The target is a bacterial hydrogenase formation chaperone of the HypC/HybG/HupF family, whose members help assemble nickel-iron hydrogenases. The site, approached here by a nanobody, consists of short stretches of strand and their adjoining loops, with both hydrophobic and polar side chains.

Target sequence: MCLAVPAKIVAIEADTATIDVDGVRRPVNVSLVRDPKVGEYVIVHAGFAIQKWSESDVDEWRKIQEEMHSLE

Starting nanobody: QVQLQESGGGLVQAGGSLRLSCAASGRTDSLGIMGWFRQAPGKEREFVAAIILALGNTNYADSVKGRFTISRDNAKNTVYLQMNSLKPEDTAVYYCAAAEEDNTSPQFDYWGQGTQVTVSS

Folding the sequences together gives this model.
């Protein structure tokens, strides 16, 4: 099972969105998710957004990342 | 290096059912996602359903949720679309599409030739 990393939608044109992951931007197909919007987070697989994340899911993920970095 | 062949289309009365198949051949062990799209005359091609082959996660267009089910048989390298409660507006050419597991582009890598589905009122 691959560990999912949320990616932020920063632009959308037709079925292609630009996502940002830690400052790295890439195109992703968003035709598989309902009502994609700039500012939302998605889980990406094989160049496709497959699921949207809620703000609470993203907040929880961020807390886990901060805890991991503080243990380094 | 992968070929997709759709089958199972045809003519059916409204309220009826059809099951489409998409058989993949070639280097199929590298595929990560498969899906169905459709195109009615005079309209743009639209998403219908997709499945993540390793994980089994599925997504559907709103217009088909509750009526269509996508499934897979990894042993046969085949994906199915079970279409129930068909309506005349489901009439279209249905296309199978696939992308490699390591694909990073926003486009599907492979497309089938399509199979006609016609739903009569």
């Amino acid at each position: 099972m691959c560990l999912a990393v949320p990616a932020k939608i920063v632009a959308i044109e037709a079925d292609t969105a630009t996502i940002d992951v830690d400052g790295v931007r890439r195109p992703v197909n968003v035709s598989l998710v309902r009502d994609p919007k700039v500012g939302e987070y998605v889980i990406v697989h094989a160049g496709f957004a497959i699921q949207k994340w809620s703000e609470s899911d993203v907040d929880e993920w961020r807390k886990i990342q901060e805890e991991m970095h503080s243990l380094e | 290096q992968v070929q997709l062949q759709e089958s199972g289309g045809g003519l059916v009365q409204a309220g009826g059912s059809l099951r489409l198949s998409c058989a993949a051949s070639g280097r199929t062990d590298s595929l990560g996602i498969m899906g169905w799209f459709r195109q009615a005359p005079g309209k743009e091609r639209e998403f219908v359903a997709a499945i993540i082959l390793a994980l089994g996660n599925t997504n559907y267009a709103d217009s088909v949720k509750g009526r269509f089910t996508i499934s897979r048989d990894n042993a046969k390298n085949t994906v199915y679309l079970q279409m129930n409660s068909l309506k005349p507006e489901d009439t279209a050419v249905y296309y199978c599409a696939a992308a490699e597991e390591d694909n990073t582009s926003p486009q599907f890598d492979y497309w089938g030739q399509g199979t006609q589905v016609t739903v009569s009122s």

Residues are numbered sequentially along each chain, not by an antibody scheme. All structures and binding changes described here came from computation, not from experiment.

At the start, the nanobody's CDR3 lay along the target's Thr16, Pro27 to Asn29, and His45 to Phe48, which CDR1 also reached. CDR2 met the target's Leu32, His45 and Ile50, while the framework packed against Leu32 and formed a salt bridge from its Asp62 to the target's Arg34. Each step made one substitution in the current lead, initially this starting design, and was compared with it.

## Step 1: Q107E

Gln107 in CDR3, which only grazed the target's Phe48, became glutamate. Predicted binding was essentially unchanged, and the substitution was not kept. Glutamate made the same faint contact, suggesting that charge mattered little at this peripheral position.

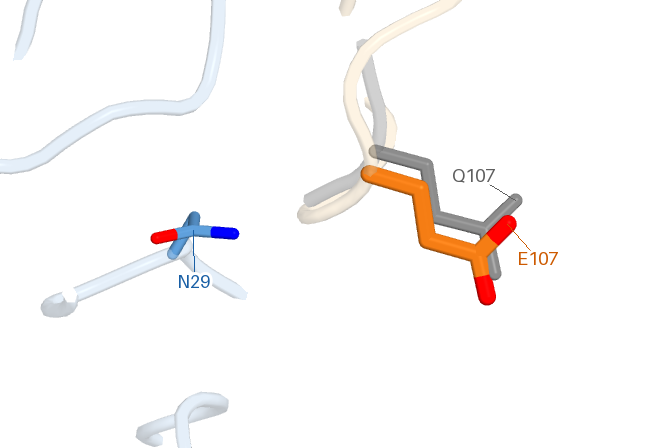
Q107E near the target's Asn29, with the old side chain gray, the new one orange and target residues blue. These views use one predicted model apiece and draw its polar contacts as dashes; the discussion ignores those that don't recur across predictions.

## Step 2: A99V

Ala99 in CDR3 also made only slight contact with the target's Phe48. Valine in its place was predicted to boost binding greatly, and the variant became the current lead.

Val99 packed against Phe48, and the nanobody's Ile33 gained packing on the target's His45 and Ala46, although its Asn59 lost a hydrogen bond to the target's Leu32 backbone. The added methyl groups probably filled a gap beside the aromatic ring, burying more hydrophobic surface.

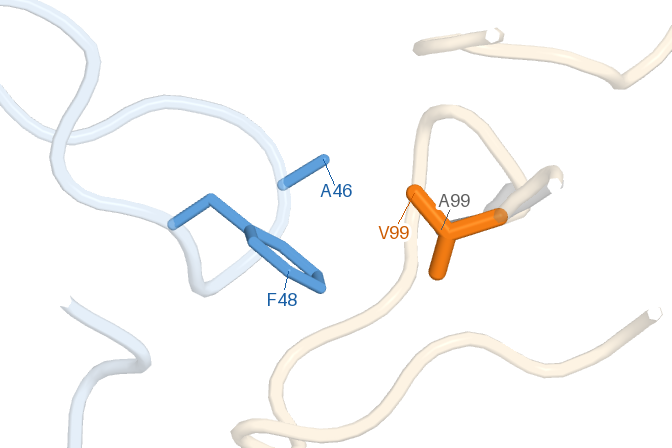
A99V with the target's Ala46 and Phe48.

## Step 3: E101T

Threonine replaced CDR3's Glu101, which hydrogen-bonded to the target's His45. Predicted affinity decreased sharply, and no reliable bound arrangement emerged. Threonine is shorter and uncharged, so it plausibly could not stand in for the carboxylate.

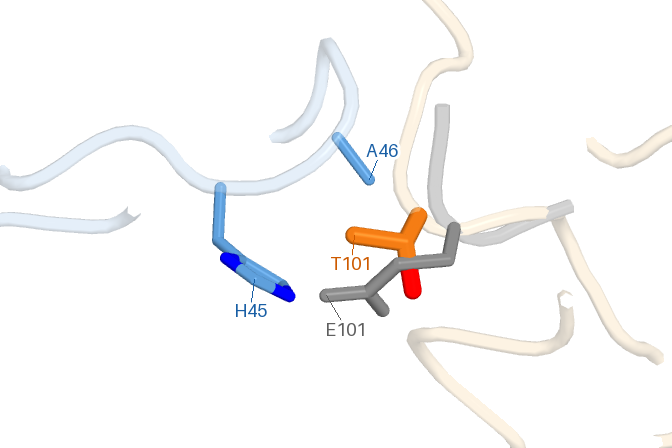
E101T with the target's His45 and Ala46.

## Step 4: P106G

Pro106 in CDR3 rested on the target's Thr16, Pro27, Val28 and Asn29, and its backbone hydrogen-bonded to Asn29. With glycine here, the nanobody was predicted to bind more weakly.

That hydrogen bond survived, but the packing vanished, and the nanobody's Asn103 lost its bond to the target's Ala46 backbone. Removing the ring likely both emptied a contact patch and loosened the loop.

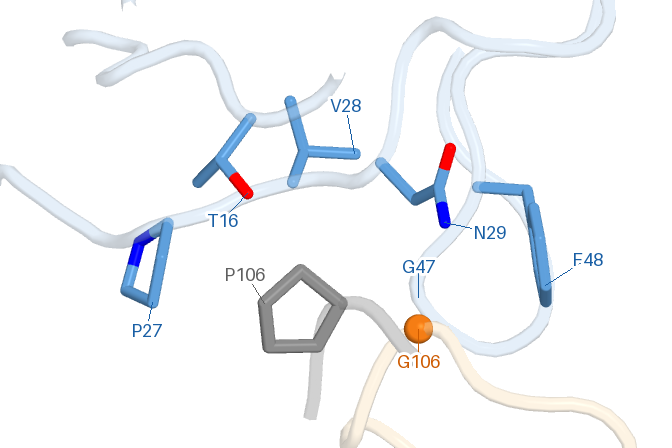
P106G with the target's Thr16, Pro27 to Asn29, Gly47 and Phe48.

## Step 5: F108Q

Phe108 in CDR3, which packed against the target's Phe48, was changed to glutamine. Predicted binding was far weaker, and the complex could not be modelled with confidence. A flexible polar amide is probably a poor replacement for a flat hydrophobic ring.

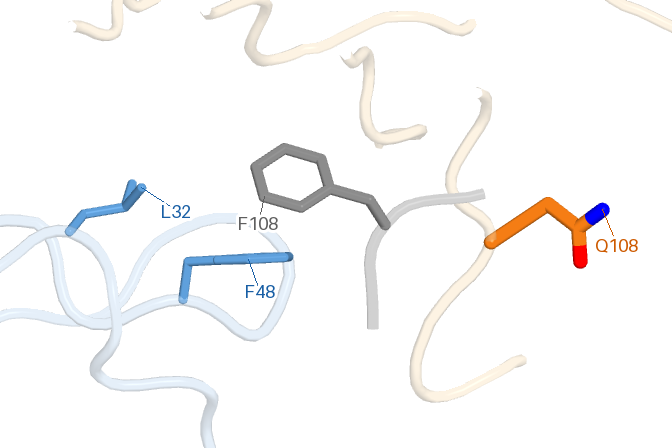
F108Q laid onto the earlier design's pose, with the target's Leu32 and Phe48.

## Step 6: F108Y

Tyrosine added a hydroxyl to the same ring that met the target's Phe48. This was predicted to diminish binding severely.

Tyr108 still packed on Phe48. However, the nanobody's Ile33 lost the target's Ala46, and its Asn59 traded a bond to the target's Ile50 backbone for one to that of Leu32. The hydroxyl may have been hard to accommodate in hydrophobic surroundings, though these shifts do not fully explain so large a loss.

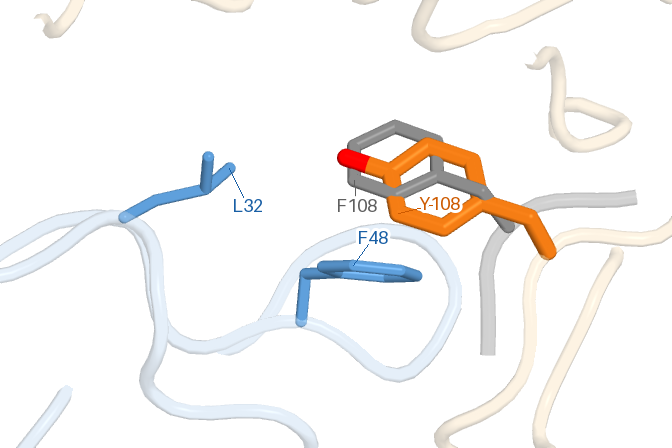
F108Y with the target's Leu32 and Phe48.

## Step 7: F108S

Serine was next to replace Phe108 opposite the target's Phe48. The variant was predicted to bind much worse and had no dependable docked structure. So small a polar residue presumably left the ring's space unfilled.

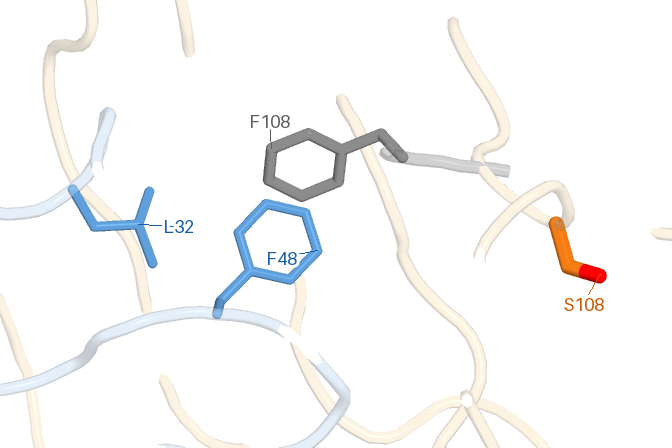
F108S laid onto the earlier design's pose, with the target's Leu32 and Phe48.

## Step 8: F108P

Proline put a compact ring where Phe108 had met the target's Phe48. Predicted affinity decreased steeply, and the binding mode was uncertain. Proline lacks phenylalanine's reach and may have distorted the backbone. Taken together, the variants suggested that this position needed a large, wholly nonpolar side chain.

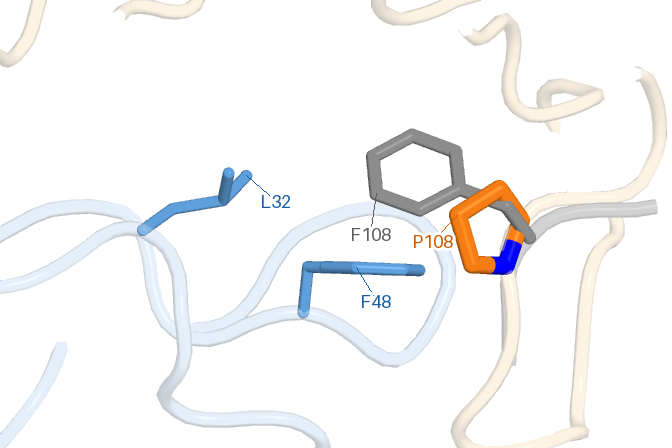
F108P with the target's Leu32 and Phe48.

## Step 9: I52F

Ile52 in CDR2 packed against the target's His45 and Ile50. Changing it to phenylalanine was predicted to diminish binding.

Phe52 kept Ile50 but touched Leu32 instead of His45. The nanobody's Ile33 lost the target's His45 and Ala46, while its Glu101 gained packing on His45 and its Asn59 regained the Leu32 backbone bond. The bulky ring seemed to rearrange a region that already fitted.

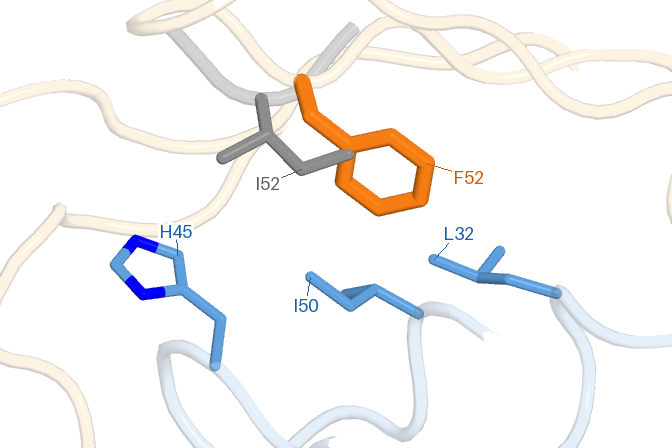
I52F with the target's Leu32, His45 and Ile50.

## Step 10: P106T

Threonine took the place of Pro106 on the target's patch of Thr16 and Pro27 to Asn29. The nanobody was predicted to bind far more weakly and could not be placed with confidence. Similar size was apparently insufficient without proline's shape and backbone restraint.

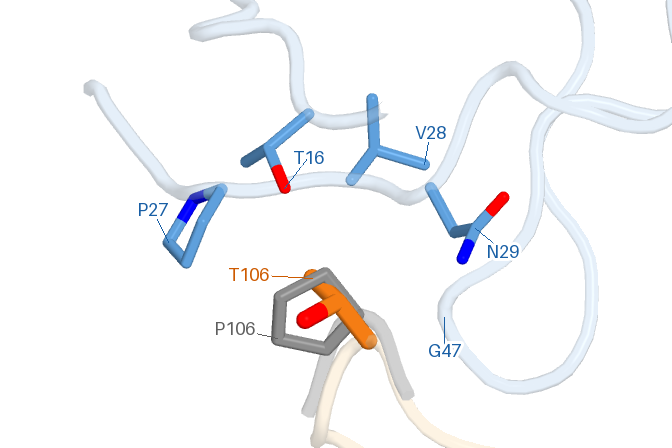
P106T with the target's Thr16, Pro27 to Asn29 and Gly47.

## Step 11: I52L

Ile52, against the target's His45 and Ile50, was exchanged for its isomer leucine. Predicted binding was weaker.

Leu52 retained only Ile50, and the nanobody's Asn59 switched its hydrogen bond from the target's Ile50 backbone to that of Leu32. Since the size was the same, the likely cause was shape: leucine branches farther from the backbone.

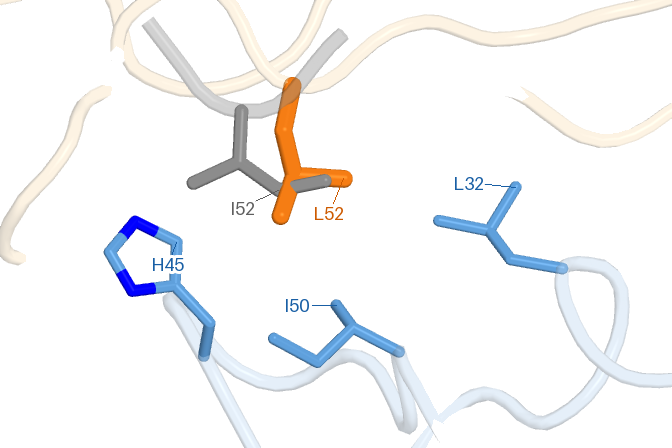
I52L with the target's Leu32, His45 and Ile50.

## Step 12: T58R

Thr58 in CDR2, which had no consistent contact with the target, became arginine. Predicted affinity increased, making this the current lead.

Arg58 formed no stable contact either, but neighboring Asn59 recovered its bond to the target's Leu32 backbone. Weaker variants had also recovered that bond, so the contacts alone did not explain the gain.

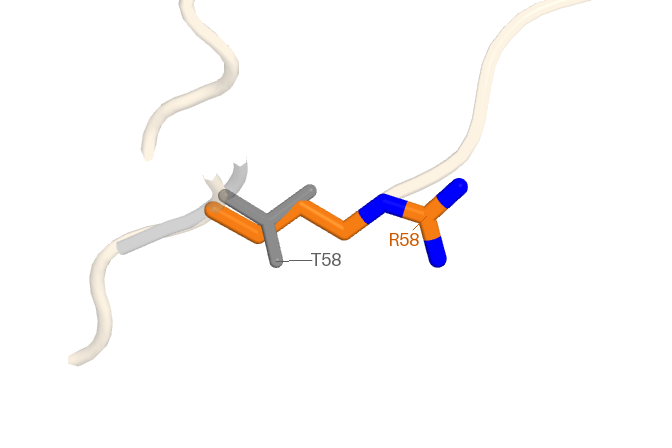
T58R, with no target residue close enough to be drawn.

## Step 13: N57Q

Asn57 in CDR2 just brushed the target's Ile50. With glutamine, the nanobody was predicted to bind more tightly, and the current lead now carried A99V, T58R and N57Q.

Gln57 hydrogen-bonded to the target's Ile50 backbone and to Gln51, against which it also packed. The extra methylene probably brought the amide within reach of this strand.

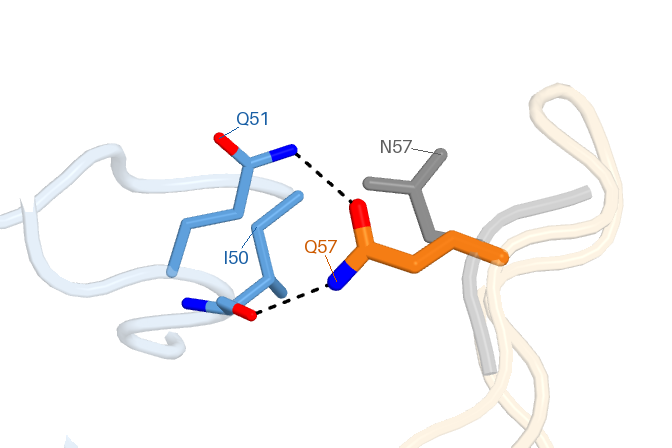
N57Q with the target's Ile50 and Gln51.

## Step 14: Q107E

Gln107, still at the fringe of the target's Phe48, was changed to glutamate in the updated lead. Predicted affinity stayed about level, and glutamine was retained. The contact remained marginal, again suggesting little role for charge here.

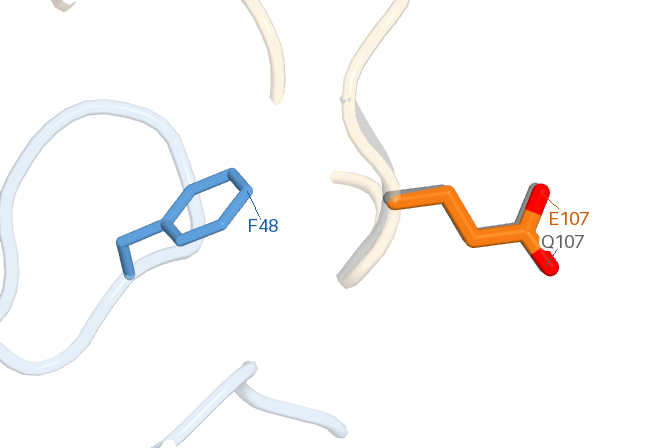
Q107E with the target's Phe48.

## Step 15: G32A

The nanobody's Gly32 in CDR1, which had no lasting target contact, became alanine. The variant was predicted to bind about as well and was set aside.

Ala32 lightly touched the target's His45 and Ala46, but the nanobody's Ile33 lost Ala46 and its Ile52 lost His45. The small gains and losses may have cancelled.

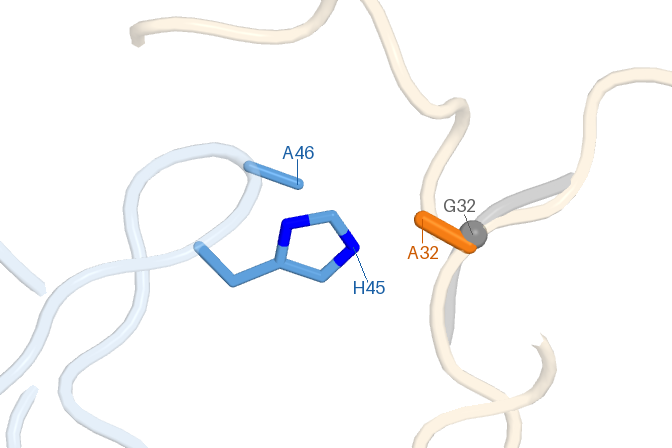
G32A with the target's His45 and Ala46.

## Step 16: S105E

Ser105 in CDR3 skimmed the target's Ala46, Gly47 and Phe48. Glutamate left predicted binding much the same and was not adopted. It kept those light contacts, and the nanobody's Phe108 gained packing on the target's Leu32, but the new carboxylate apparently found no partner.

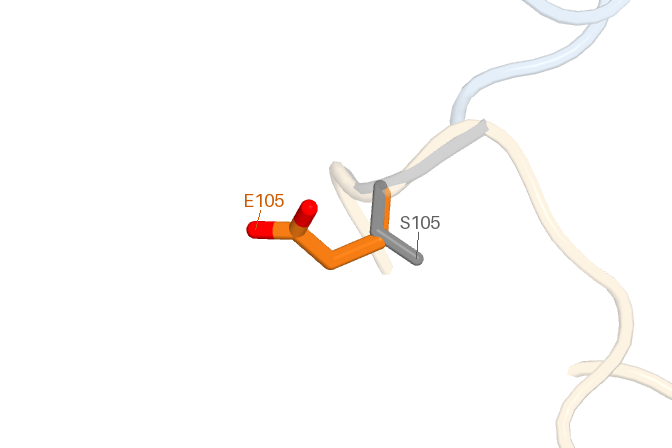
S105E, with no target residue close enough to be drawn.

## Step 17: I52V

Valine shortened Ile52 where it met the target's His45 and Ile50. Predicted affinity hardly moved, so isoleucine stayed.

Val52 kept both contacts, and the nanobody's Gln57 gained packing on Ile50. Unlike leucine and phenylalanine, valine shares isoleucine's branch at the beta carbon, which may be the shape this spot favored.

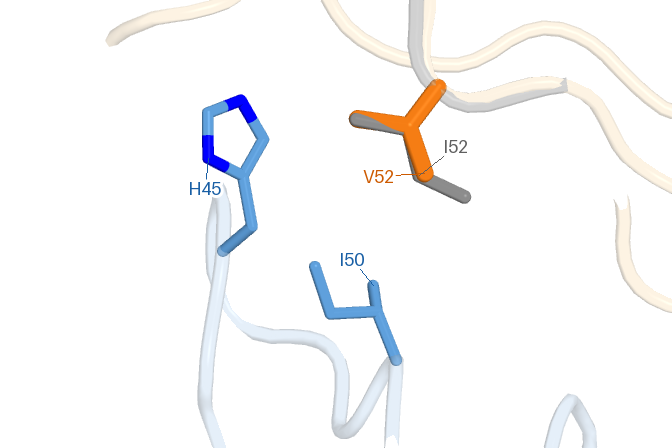
I52V with the target's His45 and Ile50.

## Step 18: A54R

Ala54 in CDR2 made no sustained contact with the target. Arginine was predicted neither to boost nor to diminish binding appreciably, and was not carried forward. It too stayed clear of the target, suggesting that adding positive charge to CDR2 was not enough in itself.

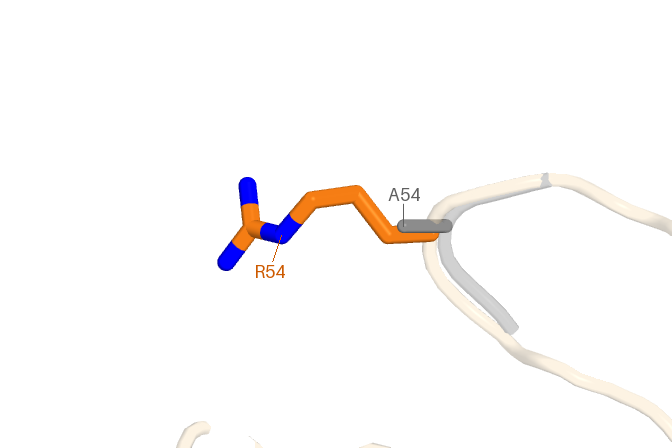
A54R, with no target residue close enough to be drawn.

## Step 19: P106K

Lysine replaced Pro106 against the target's Thr16 and Pro27 to Asn29. This variant was predicted to bind worse.

Lys106 kept the backbone bond to Asn29 but packed only on Pro27. The nanobody's Phe108 gained contact with the target's Leu32, while its Phe47 lost Ser31. Like glycine and threonine, lysine probably could not reproduce proline's compact, rigid fit.

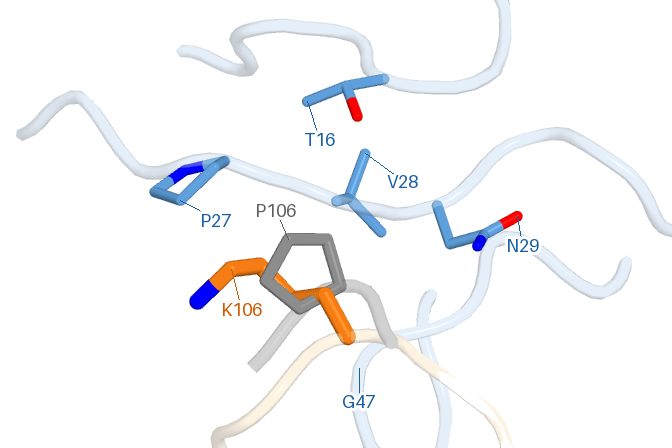
P106K with the target's Thr16, Pro27 to Asn29 and Gly47.

## What the target wants

The best design was the lead from step 13, combining A99V, T58R and N57Q. It was predicted to bind far more tightly than the starting nanobody, with a confidently modelled interface.

Final nanobody: QVQLQESGGGLVQAGGSLRLSCAASGRTDSLGIMGWFRQAPGKEREFVAAIILALGQRNYADSVKGRFTISRDNAKNTVYLQMNSLKPEDTAVYYCAAVEEDNTSPQFDYWGQGTQVTVSS

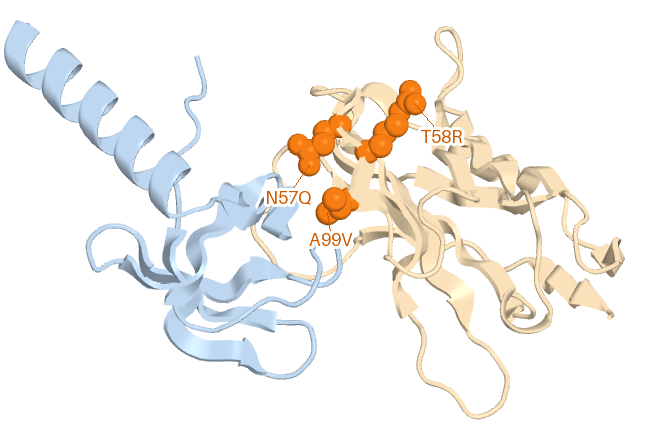
The final complex, with the target pale blue, the nanobody pale orange and side chains that differ from the start as orange spheres.

The predictions favored surrounding the target's Phe48 with nonpolar nanobody side chains: Ile33, Val99 and Phe108. They also favored a rigid proline at nanobody position 106, against the target's Thr16 and Pro27 to Asn29, and isoleucine or valine at position 52, against the target's His45 and Ile50.

Among polar contacts, they favored the longer side chains tried: the nanobody's Glu101 reaching the target's His45, and its Gln57 reaching Ile50 and Gln51. Arginine at nanobody position 58 was preferred for unclear reasons. The nanobody's Asn59 and Asn103 bonded to the target's backbone and its Asp62 paired with Arg34, but none of these was tested by substitution.

The predictions argued against replacing the nanobody's Phe108, even with tyrosine, giving up Pro106, shortening Glu101 to threonine, or putting leucine or phenylalanine at position 52. Charges added at peripheral positions 54, 105 and 107 brought no predicted benefit. The clearest gain in predicted binding came from turning a slight contact with the target's Phe48 into close hydrophobic packing.